Scientist: The target is an acyl carrier protein from Plantactinospora, or possibly one domain of it: MGIRQVSSDDITRQILEFLSAATGGMALAEDQDYIAEGLVNSIQAVELVTRVEQRFGIEVEVEDLDIDNFRTAGRIAAFVRRKRAAVSPDARDG

The starting minibinder is: SSESLEEEFAELVKELIEVMKKGAKNPEDDEFDAFMIIRMVLKAAEKNGDEEKVEKQMPKIVEKFRDKFGPEDLEKIYNILKRIVEVYFKLQ

A model of the two together, with the target as the first chain:
Amino acid sequence: MGIRQVSSDDITRQILEFLSAATGGMALAEDQDYIAEGLVNSIQAVELVTRVEQRFGIEVEVEDLDIDNFRTAGRIAAFVRRKRAAVSPDARDG
Amino acid sequence: SSESLEEEFAELVKELIEVMKKGAKNPEDDEFDAFMIIRMVLKAAEKNGDEEKVEKQMPKIVEKFRDKFGPEDLEKIYNILKRIVEVYFKLQ
């Protein structure tokens, strides 16, 4: 086991940890809509997006402006994976 | 003064949220969208350091919301964002 291995499960886990910190320690489900449930306010949700960008080295662009990308940990994780795949546009043929 | 500009900035944010609520799915979604737009515009301002360059990018951002608002409200959103950028550069 390497010192740090980042997997798909690790992305989701880290996002759930960010949500736990923002909600005072709640253990949220991956598919729980924490925005609709009012567990964080809009400012906290945007701050979460900022932490996700910083942690995973991605940037939210105009094309990504859809709150549905961000309302659950699972959707945030899928967004991160999509953005990280897009960072290497030449990789499709190598 | 910078205090009066900071107060104007806060009022512009409130005004943006109020206009965007007119197109609303619900209040939390509209506030999220408003803060995300402000965040994008201010990041562009910090990156470019040039007010005119940021203003040239604003139509692309506002276009994302064309389906949610009539032309009068889209114009209000654009003008509020333009003033937010102006105040940002005056506060530097």
């Amino acid at each position: 086991m390497g010192i740090r291995q980042v997997s798909s499960d690790d992305i989701t886990r880290q996002i759930l940890e960010f949500l736990s910190a923002a909600t005072g320690g709640m253990a949220l489900a991956e598919d729980q809509d924490y925005i609709a449930e009012g567990l964080v306010n809009s400012i906290q949700a945007v701050e979460l997006v900022t932490r996700v960008e910083q942690r995973f080295g991605i940037e939210v662009e105009v094309e990504d402006l859809d709150i549905d990308n961000f309302r659950t940990a699972g959707r945030i994780a899928a967004f991160v994976r999509r953005k990280r795949a897009a960072v290497s546009p030449d990789a499709r043929d190598g | 003064s910078s205090e009066s500009l900071e107060e104007e900035f806060a009022e512009l944010v409130k005004e943006l949220i109020e206009v965007m609520k007119k197109g609303a799915k619900n209040p939390e979604d509209d506030e999220f969208d408003a803060f995300m737009i402000i965040r994008m515009v201010l990041k562009a301002a910090e990156k470019n350091g040039d007010e005119e360059k940021v203003e040239k990018q604003m139509p692309k951002i506002v276009e994302k919301f064309r389906d949610k608002f009539g032309p009068e409200d889209l114009e209000k959103i654009y003008n509020i964002l333009k003033r937010i950028v102006e105040v940002y550069f005056k506060l530097q």

Colleague: All structures and binding effects here are computed predictions, not experimental measurements.

Scientist: What does R39F/K64Q do, in the binder's second and third helices?

Colleague: Predicted affinity decreases. R39 hydrogen-bonds to the target's T50 and forms a salt bridge with its E53. Phenylalanine can do neither, and lies against target A45, V46 and V49 as the binder shifts. Q64 gives up lysine's packing on target L65. The lost polar contacts may matter, but the swaps aren't separated. The starting design remains the baseline.

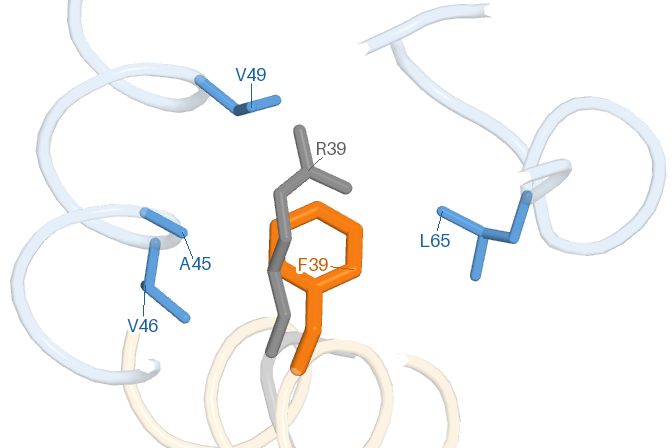
R39F near target A45, V46, V49 and L65, with the old binder overlaid on the new pose, the old side chain gray, the new one orange and target residues blue. Dashes in these pictures mark polar contacts in a single prediction; the discussion ignores those that don't recur across predictions.

Scientist: And E3L, in the first helix?

Colleague: The predicted effect is neutral. Neither side chain has a lasting contact with the target, and the swap isn't kept.

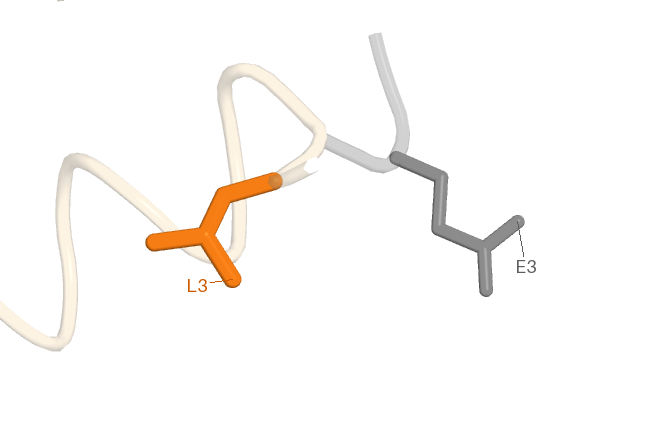
E3L, with the old binder overlaid on the new pose and no target residue close enough to draw.

Scientist: What about R39Y/M40L?

Colleague: The modelled interface deteriorates sharply, leaving no reliable pose, so the baseline stands. Tyrosine removes the charge that pairs with target E53, while leucine replaces a methionine resting on target E61, V62 and L65. This design alone can't apportion the blame.

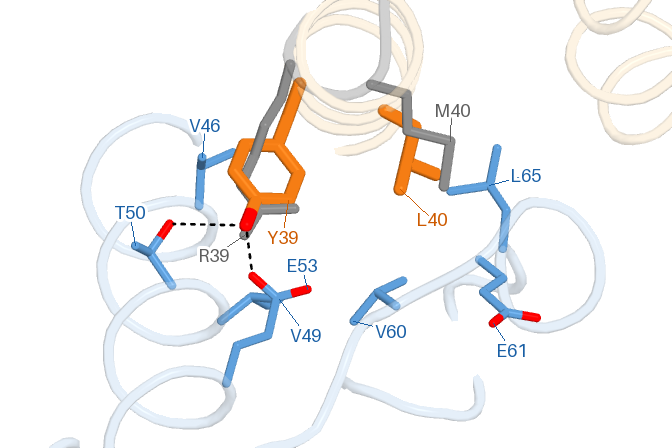
R39Y/M40L with target V46, V49, T50, E53, V60, E61 and L65.

Scientist: How does F35H fare?

Colleague: Predicted affinity is about the same. F35 lies against target S42 and I43, and the smaller, more polar histidine retains I43. The position seems to tolerate either ring, and F35 stays.

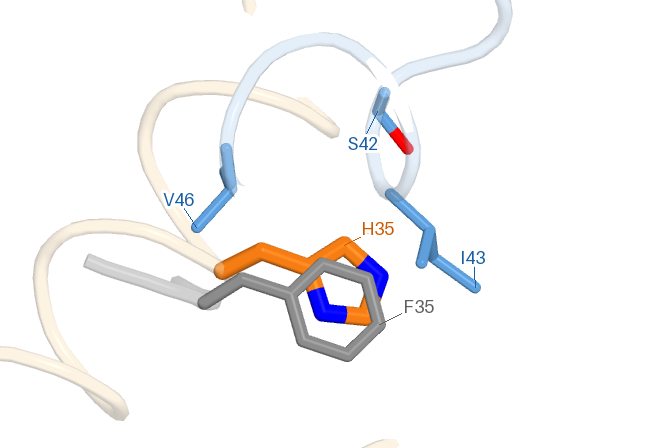
F35H beside target S42, I43 and V46.

Scientist: What happens with D29L/F65L?

Colleague: That design is predicted to bind more weakly and is set aside. L29 still touches target I67 but loses aspartate's salt bridge to target R71, which pairs with the binder's E28 instead. At binder position 65, leucine loses phenylalanine's contact with the target's L65. Either change could contribute.

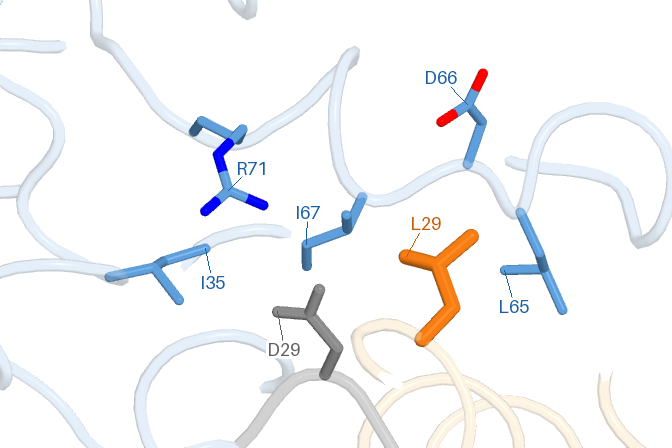
D29L with target I35, L65, D66, I67 and R71.

Scientist: And F32W/M36F?

Colleague: The predicted effect is strongly negative, with no trustworthy pose, and neither swap is kept. F32 nestles among target A45, V46, V49, I67 and F70, and M36 covers target V46, V49 and L65. Enlarging both plausibly overcrowds this hydrophobic patch.

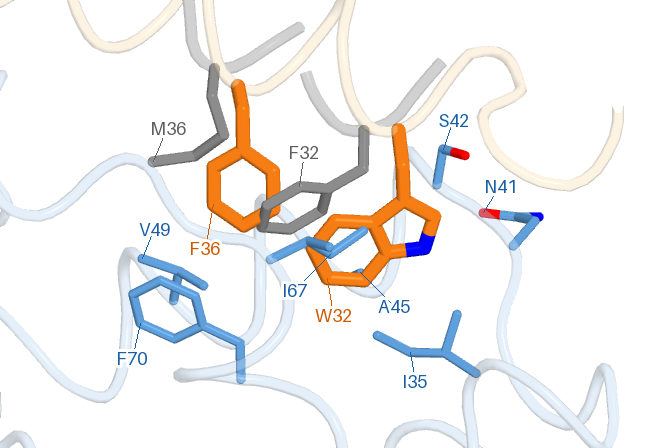
F32W/M36F with target I35, N41, S42, A45, V49, I67 and F70.

Scientist: What about F32P/D33L?

Colleague: Predicted affinity falls steeply, and again the binder can't be placed with confidence. D33 only grazes target I67, whereas F32 fills the hydrophobic patch. Proline removes that ring and can disrupt a helix, making it the likelier culprit, though the pair doesn't prove it. The baseline is unchanged.

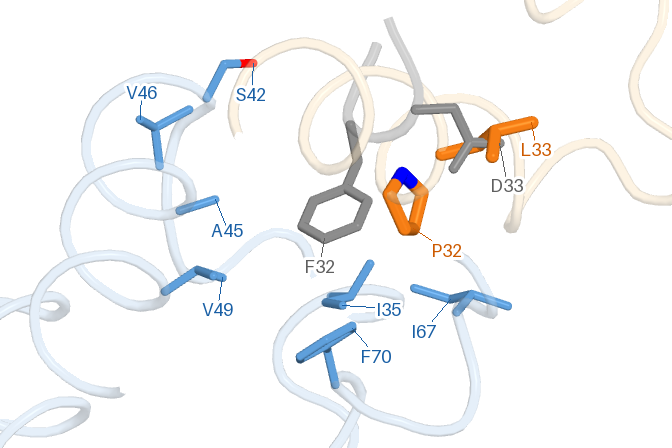
F32P/D33L with target I35, S42, A45, V46, V49, I67 and F70.

Scientist: What does R39K/Q57Y do?

Colleague: The modelled interface improves, and this becomes the baseline. Lysine loses the hydrogen bond to target T50 but, unlike the aromatic replacements, keeps the salt bridge to E53 along with packing on V46. In the third helix, Y57 reaches target V62, where glutamine had no stable contact. Binder K64 also gains a hydrogen bond to the backbone of target L65. Keeping the charge while adding hydrophobic contact may explain the gain, but neither swap is isolated.

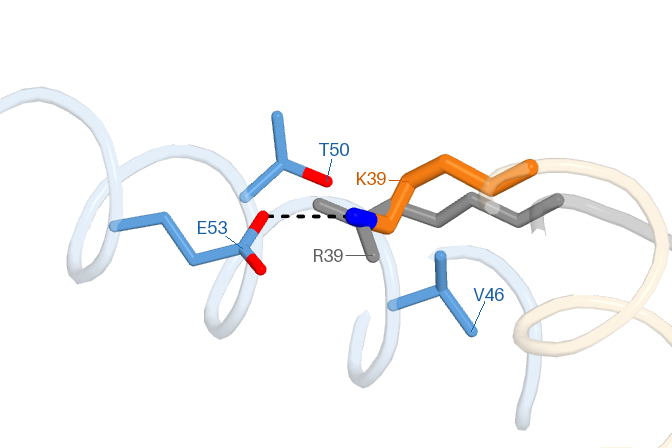
R39K beside target V46, T50 and E53.

Scientist: How about E28K/F65Y?

Colleague: The pair is predicted to be neutral and isn't carried forward. Binder position 28 trades a backbone hydrogen bond to target S42 for glancing contact with I35 and A36. The binder's F65 has no steady contact in this baseline, and tyrosine only brushes target L65.

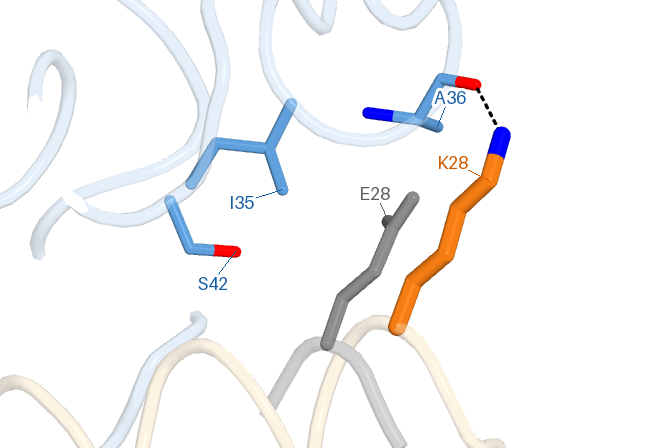
E28K near target I35, A36 and S42.

Scientist: And F32L?

Colleague: It is predicted to be strongly deleterious, so F32 stays. Leucine retains target A45 but loses V46, V49, I67 and F70. This swap comes alone, suggesting that hydrophobicity isn't enough: the patch seems to need phenylalanine's reach and flat shape.

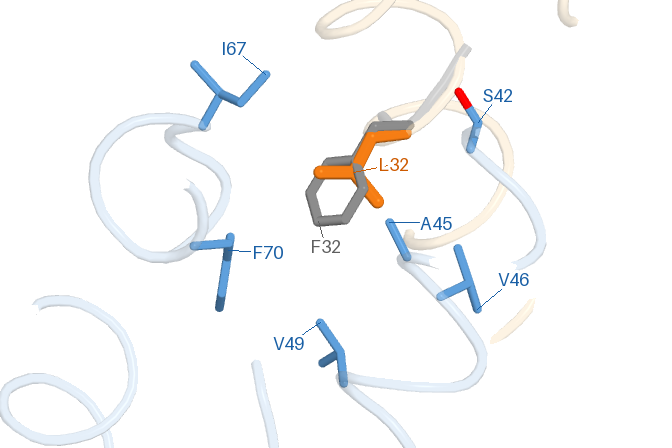
F32L with target S42, A45, V46, V49, I67 and F70.

Scientist: What happens with K14S/K64Q?

Colleague: The design is predicted to bind far more weakly and is dropped. Q64 lies against target V62, losing lysine's packing and backbone hydrogen bond at target L65. Binder position 14, in the first helix, has no steady target contact either way. Serine might destabilize that helix, but the contacts don't establish why the decline is so large.

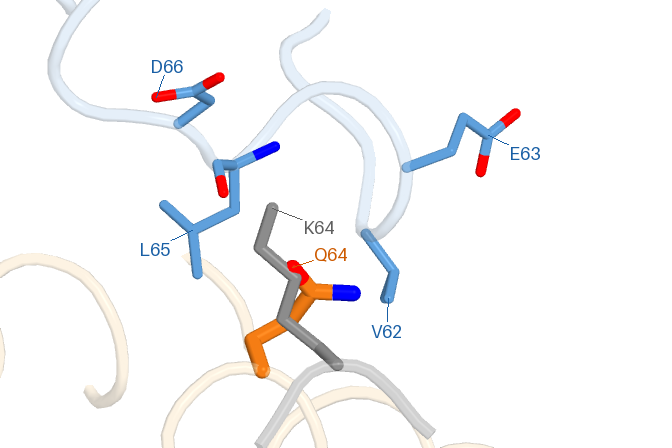
K64Q with target V62, E63, L65 and D66.

Scientist: What about D29N?

Colleague: Predicted affinity hardly moves. Asparagine keeps the contact with target I67 and loses the salt bridge to R71. That bridge therefore looks dispensable, and its loss alone probably doesn't explain D29L/F65L. The baseline keeps D29.

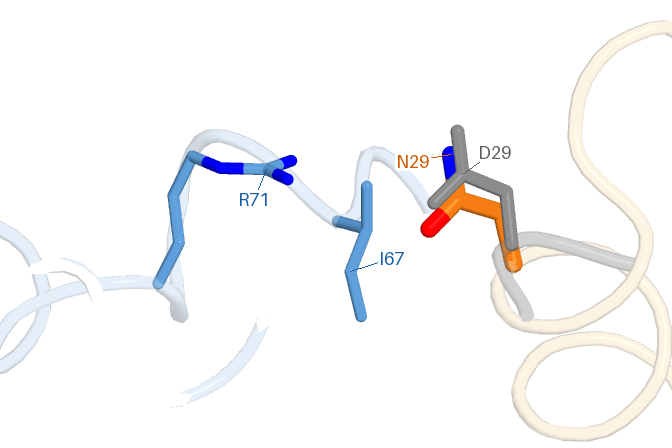
D29N beside target I67 and R71.

Scientist: And M40L by itself?

Colleague: The predicted effect is positive, giving a new baseline. Leucine keeps target V62 and L65 and exchanges E61 for V60, a more hydrophobic set of neighbors that may suit it. Binder M36 now reaches target F70, K39 hydrogen-bonds to target T50, and K43 regains a salt bridge with target E53, although K64's backbone hydrogen bond goes. This points to tyrosine as the trouble in R39Y/M40L, though the baseline differs.

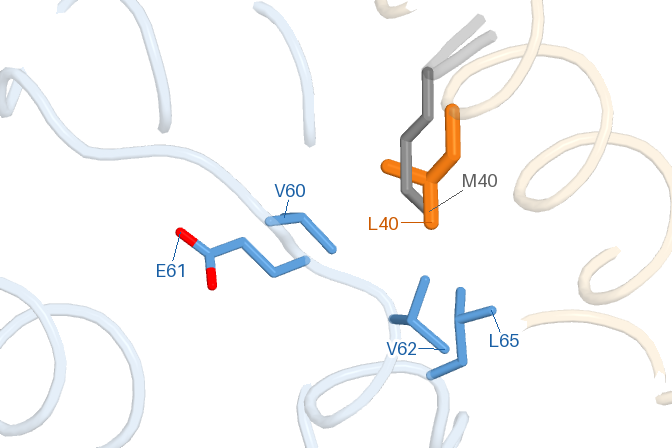
M40L with target V60, E61, V62 and L65.

Scientist: What does E28K/P59E do?

Colleague: Predicted affinity increases, and both swaps join the baseline. K28 only skims target I35, A36, G38 and S42, and binder position 59 makes no steady contact before or after. Binder I61 gains target L65, while L40 loses target V62. Removing proline may regularize the third helix, and lysine may suit an acidic target, but the direct contacts explain little and neither swap earns sole credit.

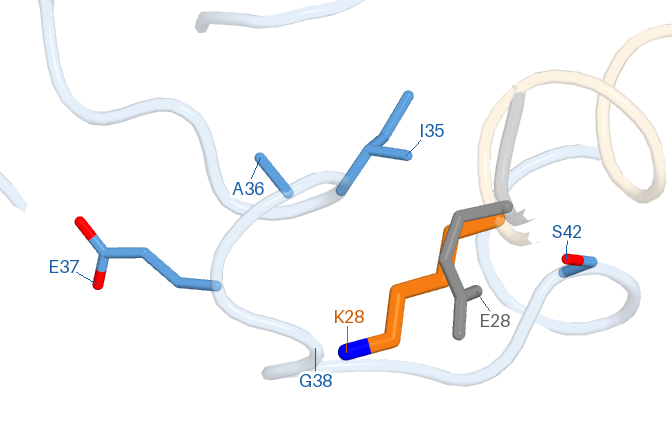
E28K near target I35, A36, E37, G38 and S42.

Scientist: How does K64Q fare alone?

Colleague: The predicted effect is neutral, and K64 stays. Glutamine keeps target V62 and lets go of L65. Lysine isn't essential here, so the earlier declines involving K64Q may reflect the accompanying swaps or the different baselines.

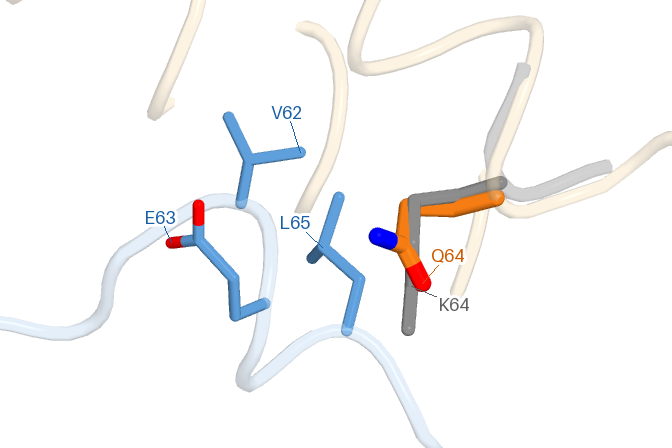
K64Q beside target V62, E63 and L65.

Scientist: What about D30G, in the second helix?

Colleague: It is predicted to bind more tightly and becomes the baseline. Neither residue has a steady target contact. Elsewhere, binder E31 settles against target S42, K60 meets target V62, and K64 hydrogen-bonds to the backbone of target E63, while M36 loses target L65. Added flexibility or less negative charge could help, but the cause is uncertain.

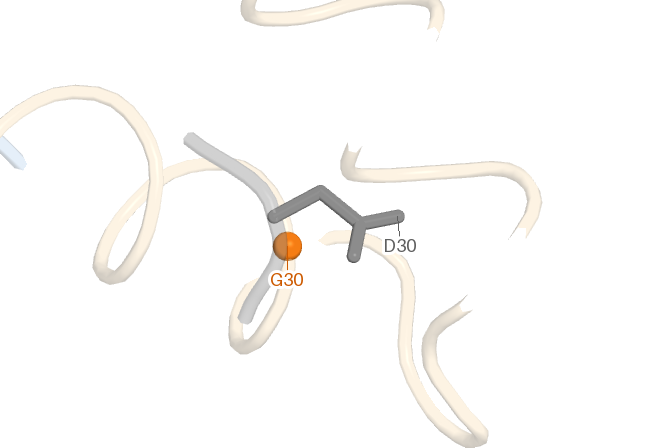
D30G, with no target residue close enough to draw.

Scientist: And K47R?

Colleague: Predicted affinity is essentially unchanged. Both side chains form a salt bridge with the target's E59, so either positive group seems to serve. K47 is retained.

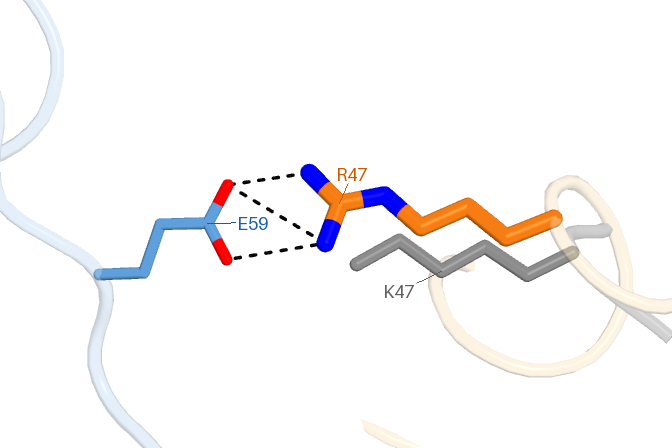
K47R beside target E59.

Scientist: Which design is best overall?

Colleague: The one carrying E28K/D30G/R39K/M40L/Q57Y/P59E. It has a confidently modelled interface and is predicted to bind far more tightly than the start. Its sequence is: SSESLEEEFAELVKELIEVMKKGAKNPKDGEFDAFMIIKLVLKAAEKNGDEEKVEKYMEKIVEKFRDKFGPEDLEKIYNILKRIVEVYFKLQ

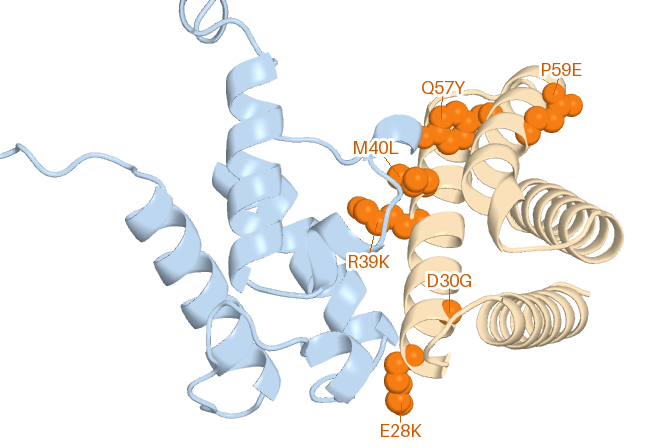
The final complex, with the target pale blue, the binder pale orange and side chains that differ from the start as orange spheres.

Scientist: So what does this target want from a binder?

Colleague: The predictions favor a hydrophobic center flanked by positive charges, presented mostly by the binder's second helix. F32 fits among target I35, A45, V46, V49, I67 and F70, with M36 alongside. Binder position 35 accepts phenylalanine or histidine against target I43, and position 40 favors leucine near target V60 and L65. From the third helix, Y57, I61 and F65 add cover over target V62 and L65, though their individual worth is untested.

At the polar edge, the favored design pairs K39 and K43 with target E53, and lysine or arginine at binder position 47 with target E59. The charges at binder positions 29 and 64 appear negotiable. Away from direct contact, glycine at 30 is favored, as is the pair E28K/P59E.

The predictions argue most clearly against shrinking F32. They also disfavor the designs with proline at 32, bulkier residues at both 32 and 36, an aromatic ring at 39 or serine at 14, though each of those results comes from paired swaps.